Fitting a nanobody to a Hoylesella marshii lipocalin-like protein

This site poses a problem of mixed chemistry. A largely nonpolar patch, formed by a short helical stretch and nearby strands, adjoins a polar loop carrying asparagines, a histidine and an arginine. A binder has to cover the greasy surface while giving any polar groups it buries a substitute for water.

The target is the lipocalin-like domain-containing protein from Hoylesella marshii, possibly just one domain of it: MWHLEHIDTLATGGTCSLAKQRLFWSFQGRLLDLSDKDNNHRHCLARFLHQEDSLKLHSPYEYDREHGDKPLTAPTLLIPYGIGSLQEGFRVESLSSSKLILRSKHLQLRLRKF

The starting binder is a nanobody: QVQLVESGGRLVQTGGSLRLSCAASGDTSRIYIMGWFRQAPGKEREFVAAIQVKRDITYYADSVAGRFTISRDNAKNTVALQMNSLKPEDTAIYYCAAYALKRRGRYEEYWGQGTQVTVSS

Every structure and effect here is a model's prediction, and no binding was measured. Numbering runs sequentially along each chain, without an antibody scheme. Each mutant is built on the current lead and compared with it.

1. With Ile33Val in CDR1 and Arg55Pro in CDR2, the binder is expected to bind less tightly. Val33 still reaches target Thr76 and Ile79 but loses Pro80, while Pro55 keeps target Cys16 and gives up Leu18 and Gln21. The lost coverage may be the cost, though neither replacement is isolated. The starting design remains the current lead.

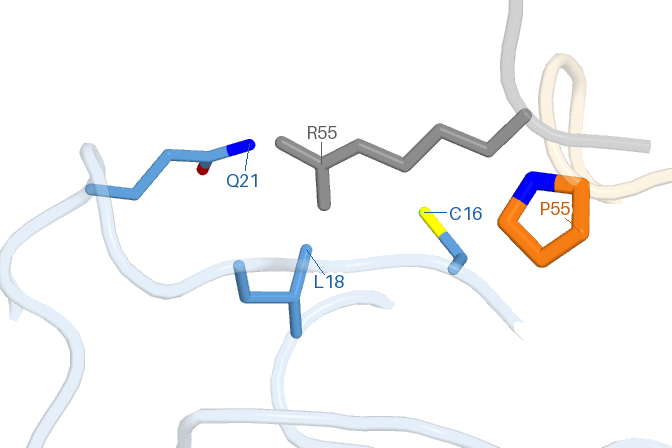
Arg55Pro near target Cys16, Leu18 and Gln21, with the old side chain gray, the new one orange and target residues blue. The close-ups each come from a single predicted structure, whose polar contacts are dashed; the text goes by what most predictions agree on, which may be fewer bonds.

2. With Gly105Val introduced in CDR3, predicted affinity holds about steady. The glycine backbone hydrogen-bonds to target Asn39 and Arg42, whereas valine makes no lasting contact. Those bonds may be worth little more than the bonds to water they displace. Gly105 stays.

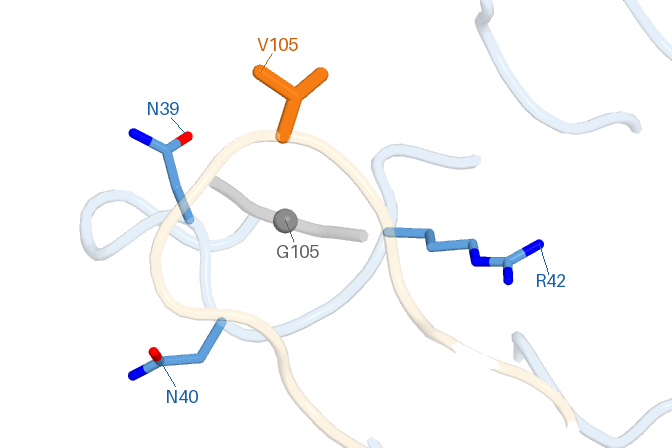
Gly105Val near target Asn39, Asn40 and Arg42.

3. If Lys102Leu and Glu108Asp were made in CDR3, binding would probably be improved. Neither original residue holds the target, Asp108 doesn't either, and Leu102 only grazes target Asn40. However, binder Arg104 gains a backbone hydrogen bond with target Asn39, suggesting that the loop settles differently. This becomes the current lead.

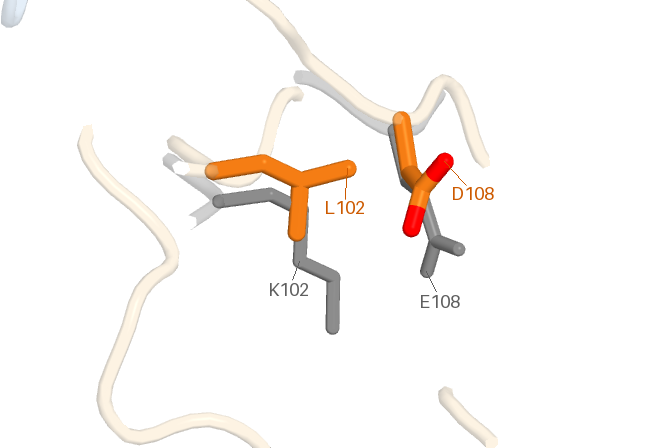
Lys102Leu and Glu108Asp, with no target residue close enough to draw.

4. With Ile57Phe in CDR2 and Leu101Phe in CDR3, the binder is expected to bind far less tightly. Ile57 rests on target Ile7, Cys16 and Leu107, and Leu101 on target Asn40 and His41. The mutant has no reliably modelled pose, so contacts cannot explain the loss. Both replacements are dropped.

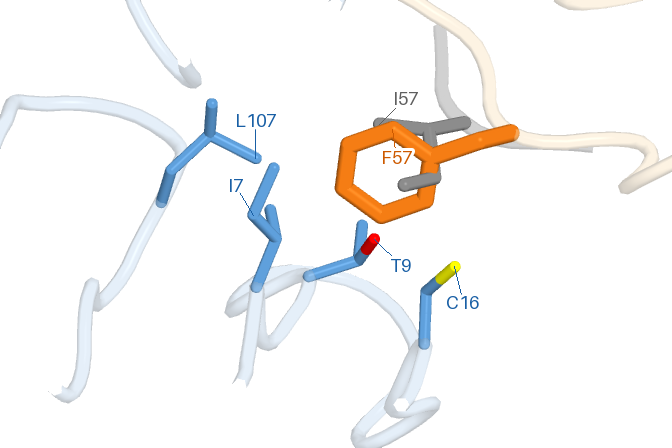
Ile57Phe near target Ile7, Thr9, Cys16 and Leu107.

5. With Ile33Val and Leu101Phe introduced, predicted affinity falls sharply. Val33 loses target Pro80, and Phe101 keeps target Asn40 but loses His41. Loosening the hold on helix and polar loop together may be too much in this setting. The lead stands.

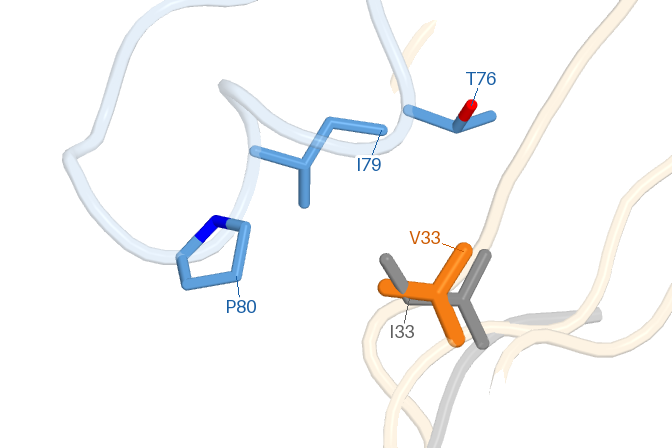
Ile33Val near target Thr76, Ile79 and Pro80.

6. If Tyr59Val in CDR2 and Tyr99Asp in CDR3 were made, binding would probably be badly compromised. Tyr59 hydrogen-bonds to the backbone of target Ile79 and lies against Ile79, Ile83, Gly84 and Leu107; valine keeps only the packing on Ile79 and Gly84. Asp99 hardly reaches target Thr76, where tyrosine sat, and binder Gln52 loses its bond to the Ile79 backbone. Removing both rings plausibly hollows out the interface. Neither replacement is kept.

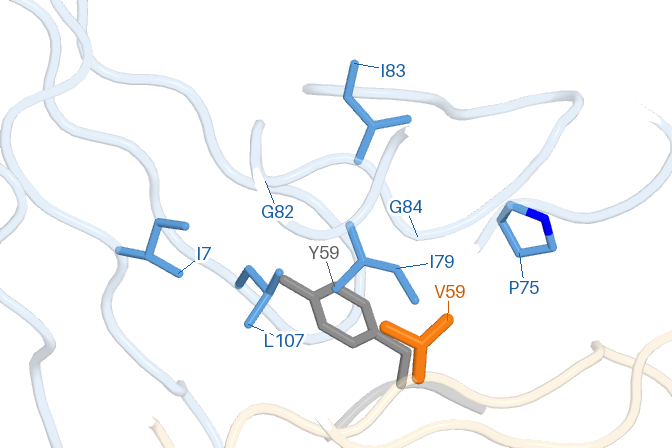
Tyr59Val near target Ile79, Ile83, Gly84 and Leu107.

7. With Leu101Ser, the binder is expected to bind less tightly. Serine touches target Asn40 but not His41, and binder Arg104 loses its backbone bond to target Asn39. Even this polar loop seems to favor a sizeable nonpolar partner, which can lie against a histidine ring. Leu101 stays.

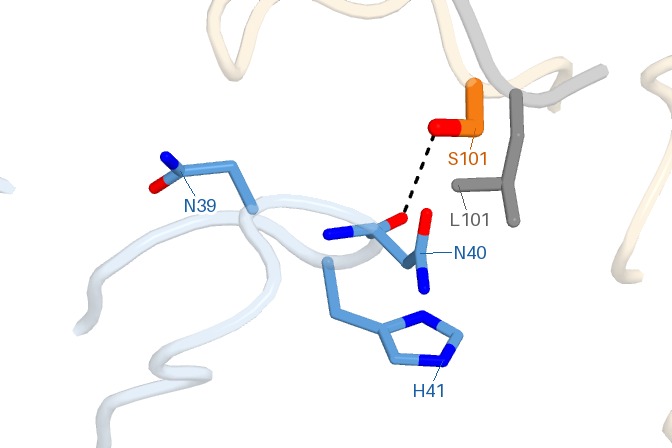
Leu101Ser near target Asn39, Asn40 and His41.

8. With Ile33Val, Arg55Pro and Ile57Phe introduced, predicted affinity rises. Val33 and Pro55 again cover less than their predecessors, but the pose shifts. Phe57 trades target Ile7 and Cys16 for Thr9 and His106 while keeping Leu107. Framework Phe47 gains target Ala74 and Thr76, and binder Tyr99 hydrogen-bonds to Thr76, although binder Tyr59 and Arg104 lose hydrogen bonds. Each replacement has appeared in a losing mutant, so the benefit probably depends on the combination and its background. All three enter the current lead.

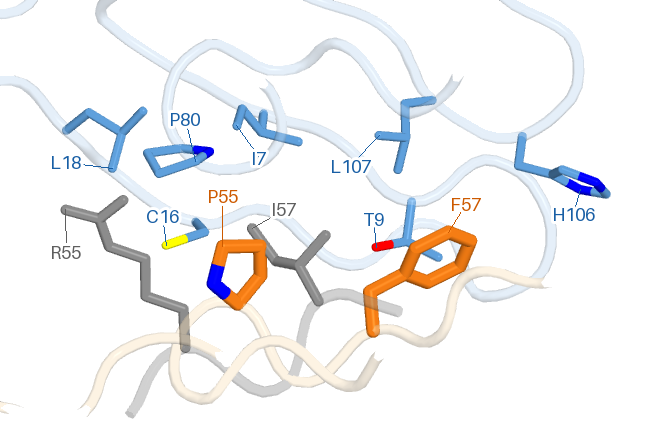
Ile57Phe and Arg55Pro near target Ile7, Thr9, Cys16, His106 and Leu107.

9. If Met34Phe were made in CDR1, binding would probably be improved. Neither side chain holds the target, and this position usually faces the nanobody core. Binder Asp108 now forms a salt bridge with target Arg42, as binder Tyr107 leaves that arginine. I would infer that changed internal packing repositions CDR3. Phe34 is carried forward.

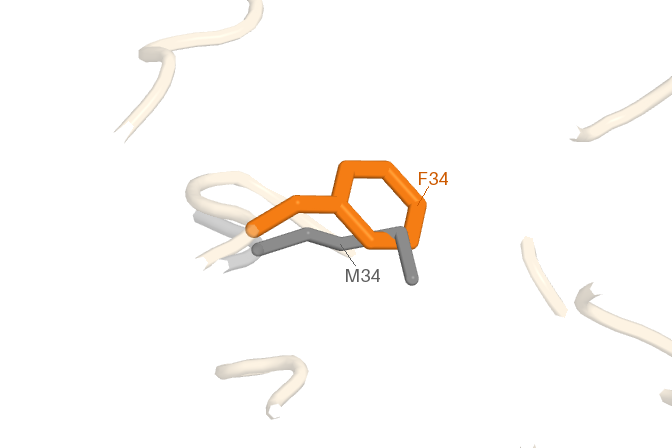
Met34Phe, with no target residue close enough to draw.

10. With Tyr59Met, the binder is expected to bind much less tightly. Methionine touches target Ile79 and Gly84 just as tyrosine does, yet binder Lys54 loses target Cys16 and binder Phe57 loses target His106. The rigid ring may brace CDR2 in a way a flexible chain cannot. Tyr59 stays.

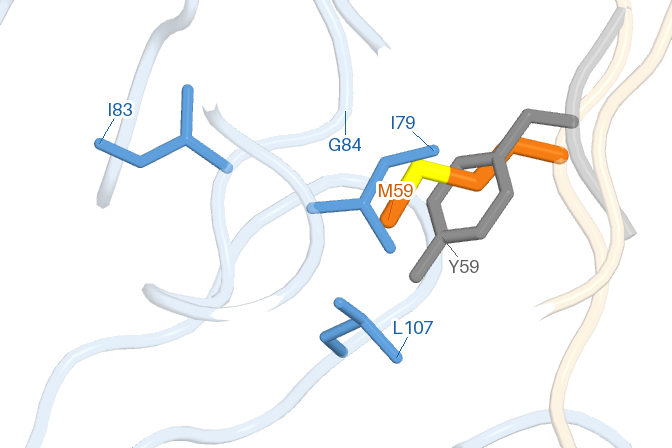
Tyr59Met near target Ile79, Ile83, Gly84 and Leu107.

11. With Tyr32His introduced in CDR1, predicted affinity falls steeply. Tyr32 touches both target His41 and Pro80, linking the polar loop and the helix. A smaller, more polar ring may not span that gap, but the mutant yields no dependable pose to check. Tyr32 is retained.

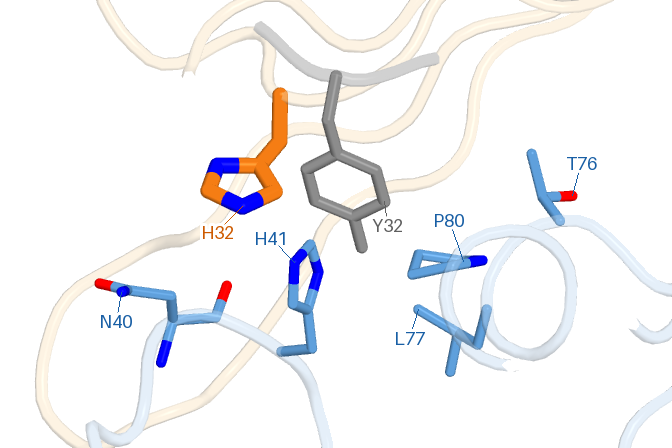
Tyr32His near target Asn40, His41 and Pro80.

12. If Leu102Tyr and Glu109Tyr were made in CDR3, binding would probably be severely compromised. In the current lead, Leu102 lies along target Asn39 through Arg42 with a backbone bond to Asn40, and Glu109 forms a salt bridge with Arg42. Tyr102 loses all of this, and Tyr109 merely brushes target Thr76 and Leu77. Binder Gly105 regains its bonds to the loop, apparently without compensating. The lead is unchanged.

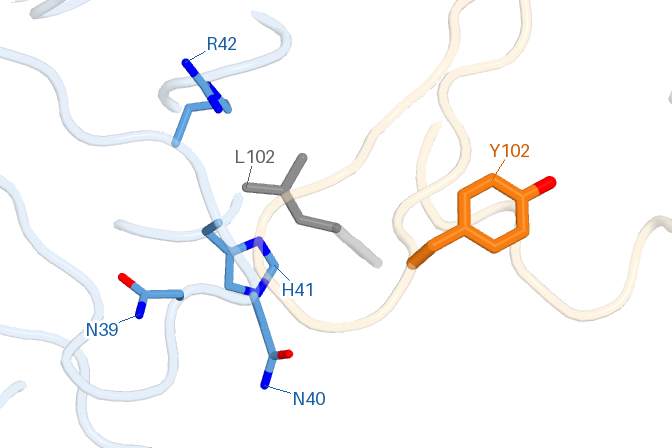
Leu102Tyr near target Asn39, Asn40, His41 and Arg42.

13. With Asp108Gln, the binder is expected to bind far less tightly. The longer, neutral amide makes no lasting contact, so this position's salt bridge to target Arg42 disappears. Binder Tyr107 moves onto Arg42, while binder Tyr32 loses target His41 and binder Phe57 loses target Thr9. The charge pair seems to steady much of the interface. Asp108 stays.

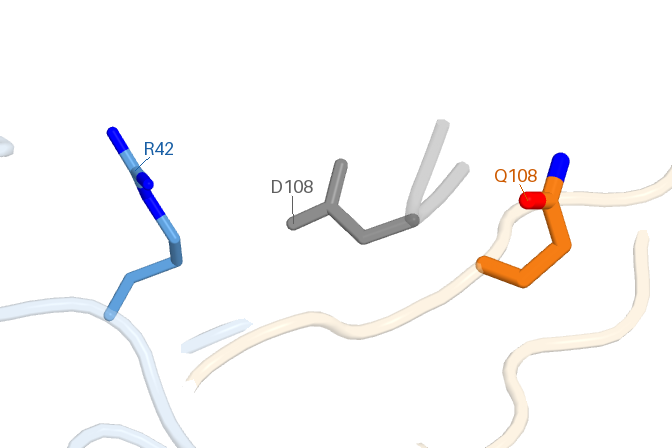
Asp108Gln near target Arg42.

14. With Thr58Ala in CDR2 and Leu101Phe introduced, predicted affinity rises. Position 58 has no lasting target contact either way. Phe101 now keeps both target Asn40 and His41, as leucine did, and binder Arg103 gains a hydrogen bond to Asn40. Unlike in mutant 5, the ring reaches His41, perhaps because of the shifted pose, although Ala58 may contribute too. This becomes the current lead.

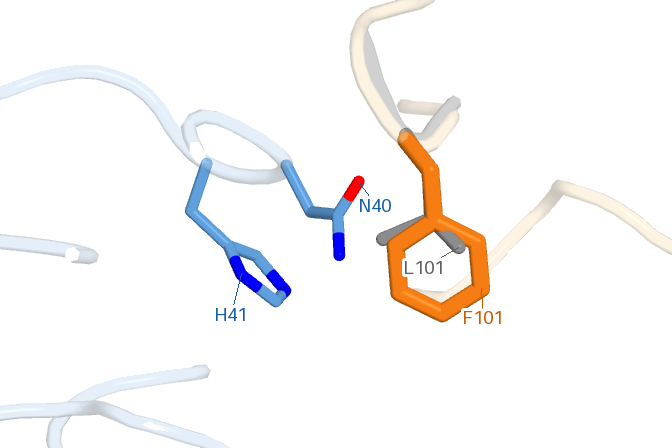
Leu101Phe near target Asn40 and His41.

15. If Leu102Ile and Asp108Thr were made, binding would probably be compromised. Ile102 keeps the backbone bond to target Asn40 but no longer lies against Asn39 or Arg42. Thr108 offers Arg42 a hydrogen bond in place of a salt bridge, and binder Arg103 lets go of Asn40. Either change could loosen the grip on this loop, and neither is kept.

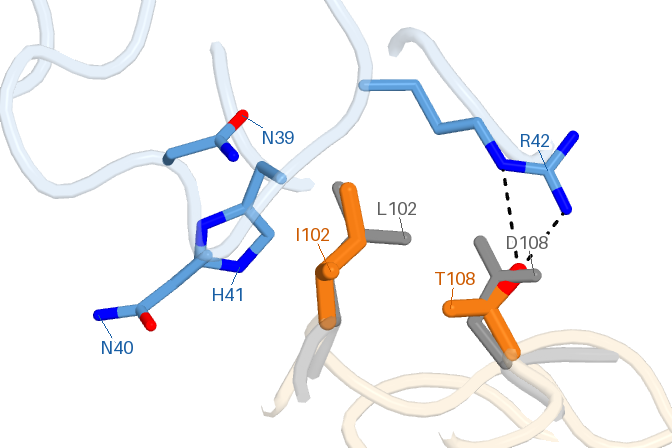
Leu102Ile and Asp108Thr near target Asn39, Asn40, His41 and Arg42.

16. With Tyr99Thr, Leu102Val and Glu109Pro, the binder is expected to bind much less tightly. Thr99 loses the hydrogen bond to target Thr76 and scarcely touches Thr76 or Leu77. Val102 retains only its backbone bond to target Asn40, and Pro109 cannot pair with target Arg42. Framework Phe37 and Phe47 also leave Thr76. With losses so widespread, no single replacement can be blamed. The lead stands.

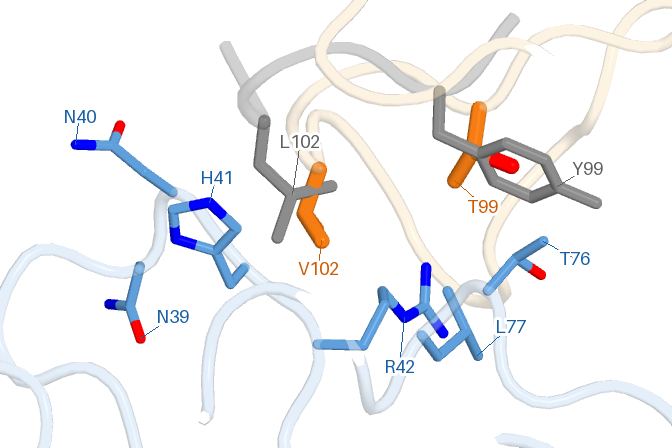
Leu102Val and Tyr99Thr near target Asn39 through Arg42, Thr76 and Leu77.

17. With Tyr59Arg, Leu102Val and Asp108Asn introduced, predicted affinity drops sharply. No trustworthy pose emerges, so any explanation is inference. The replacements put a charge where tyrosine covered target Ile79, Gly84 and Leu107, shorten the side chain along the polar loop, and neutralize a partner of target Arg42. All are discarded.

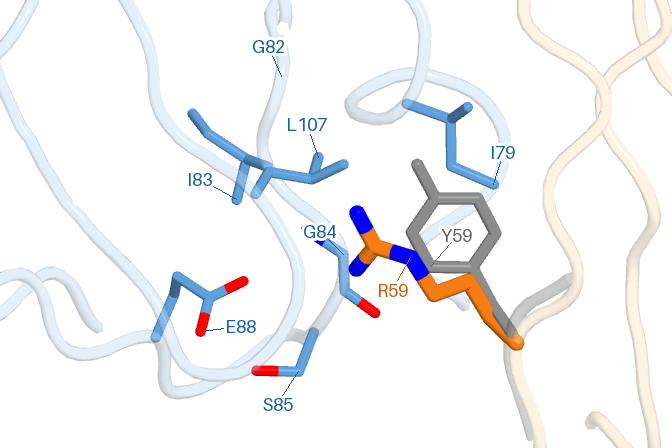
Tyr59Arg near target Ile79, Gly84, Glu88 and Leu107.

18. If Leu102Phe and Glu109Arg were made, binding would probably be about the same. Phe102 keeps the backbone bond to target Asn40 and rests on Asn39 and Arg42, so bulk alone is unlikely to explain mutant 12. Arg109 brings a like charge close to Arg42 but forms a salt bridge with target Glu62, which may offset the repulsion. The lead is retained.

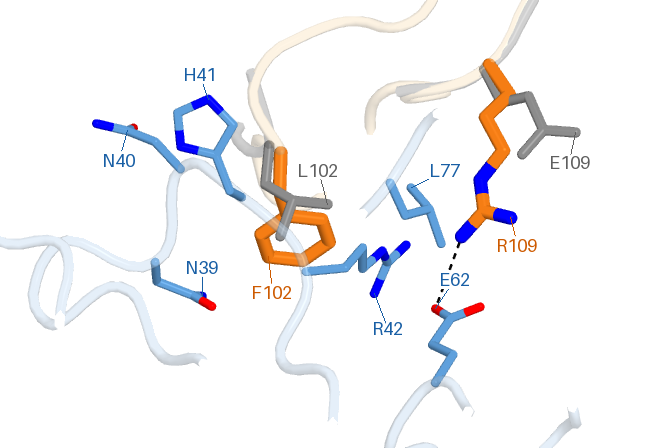
Leu102Phe and Glu109Arg near target Asn39, Asn40, Arg42 and Glu62.

The best design overall is mutant 14, carrying Ile33Val, Met34Phe, Arg55Pro, Ile57Phe, Thr58Ala, Leu101Phe, Lys102Leu and Glu108Asp. Its interface is confidently modelled, and it is predicted to bind far better than the start.

Its sequence is: QVQLVESGGRLVQTGGSLRLSCAASGDTSRIYVFGWFRQAPGKEREFVAAIQVKPDFAYYADSVAGRFTISRDNAKNTVALQMNSLKPEDTAIYYCAAYAFLRRGRYDEYWGQGTQVTVSS

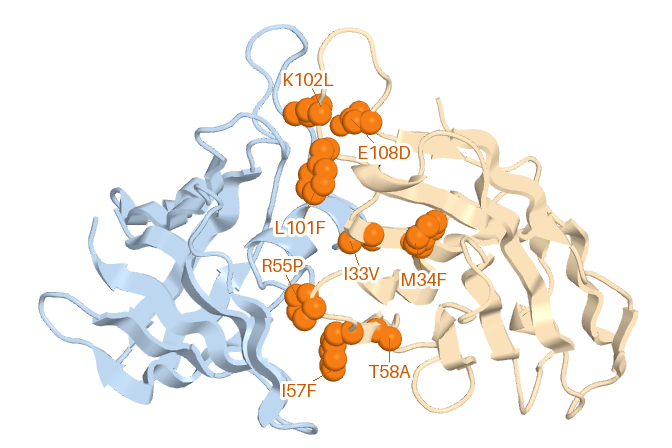
The final complex, with the target pale blue, the binder pale orange and side chains that differ from the start as orange spheres.

On the target's helix and strands, the predictions favor aromatic coverage: binder Tyr59 over Ile79, Gly84 and Leu107, binder Tyr32 between His41 and Pro80, and binder Tyr99 on Thr76 and Leu77. Framework Phe37 and Phe47 cover target Ala74 and Thr76, and binder Gln52 bonds to the target's Ile79 backbone. Binder Val33, Pro55 and Phe57 are favored as a set, and Phe34 appears to help from within.

At the target's Asn39 to Arg42 loop, the predictions favor large nonpolar side chains at binder 101 and 102, a backbone bond from 102 to Asn40, and aspartate at 108 facing Arg42. Binder 109 appears more forgiving, provided it finds an opposite charge. They argue against replacing the tyrosines at 32 and 59, shrinking 101 to serine or neutralizing 108 and, less certainly because other replacements came along, against small residues at 99 or beta-branched ones at 102.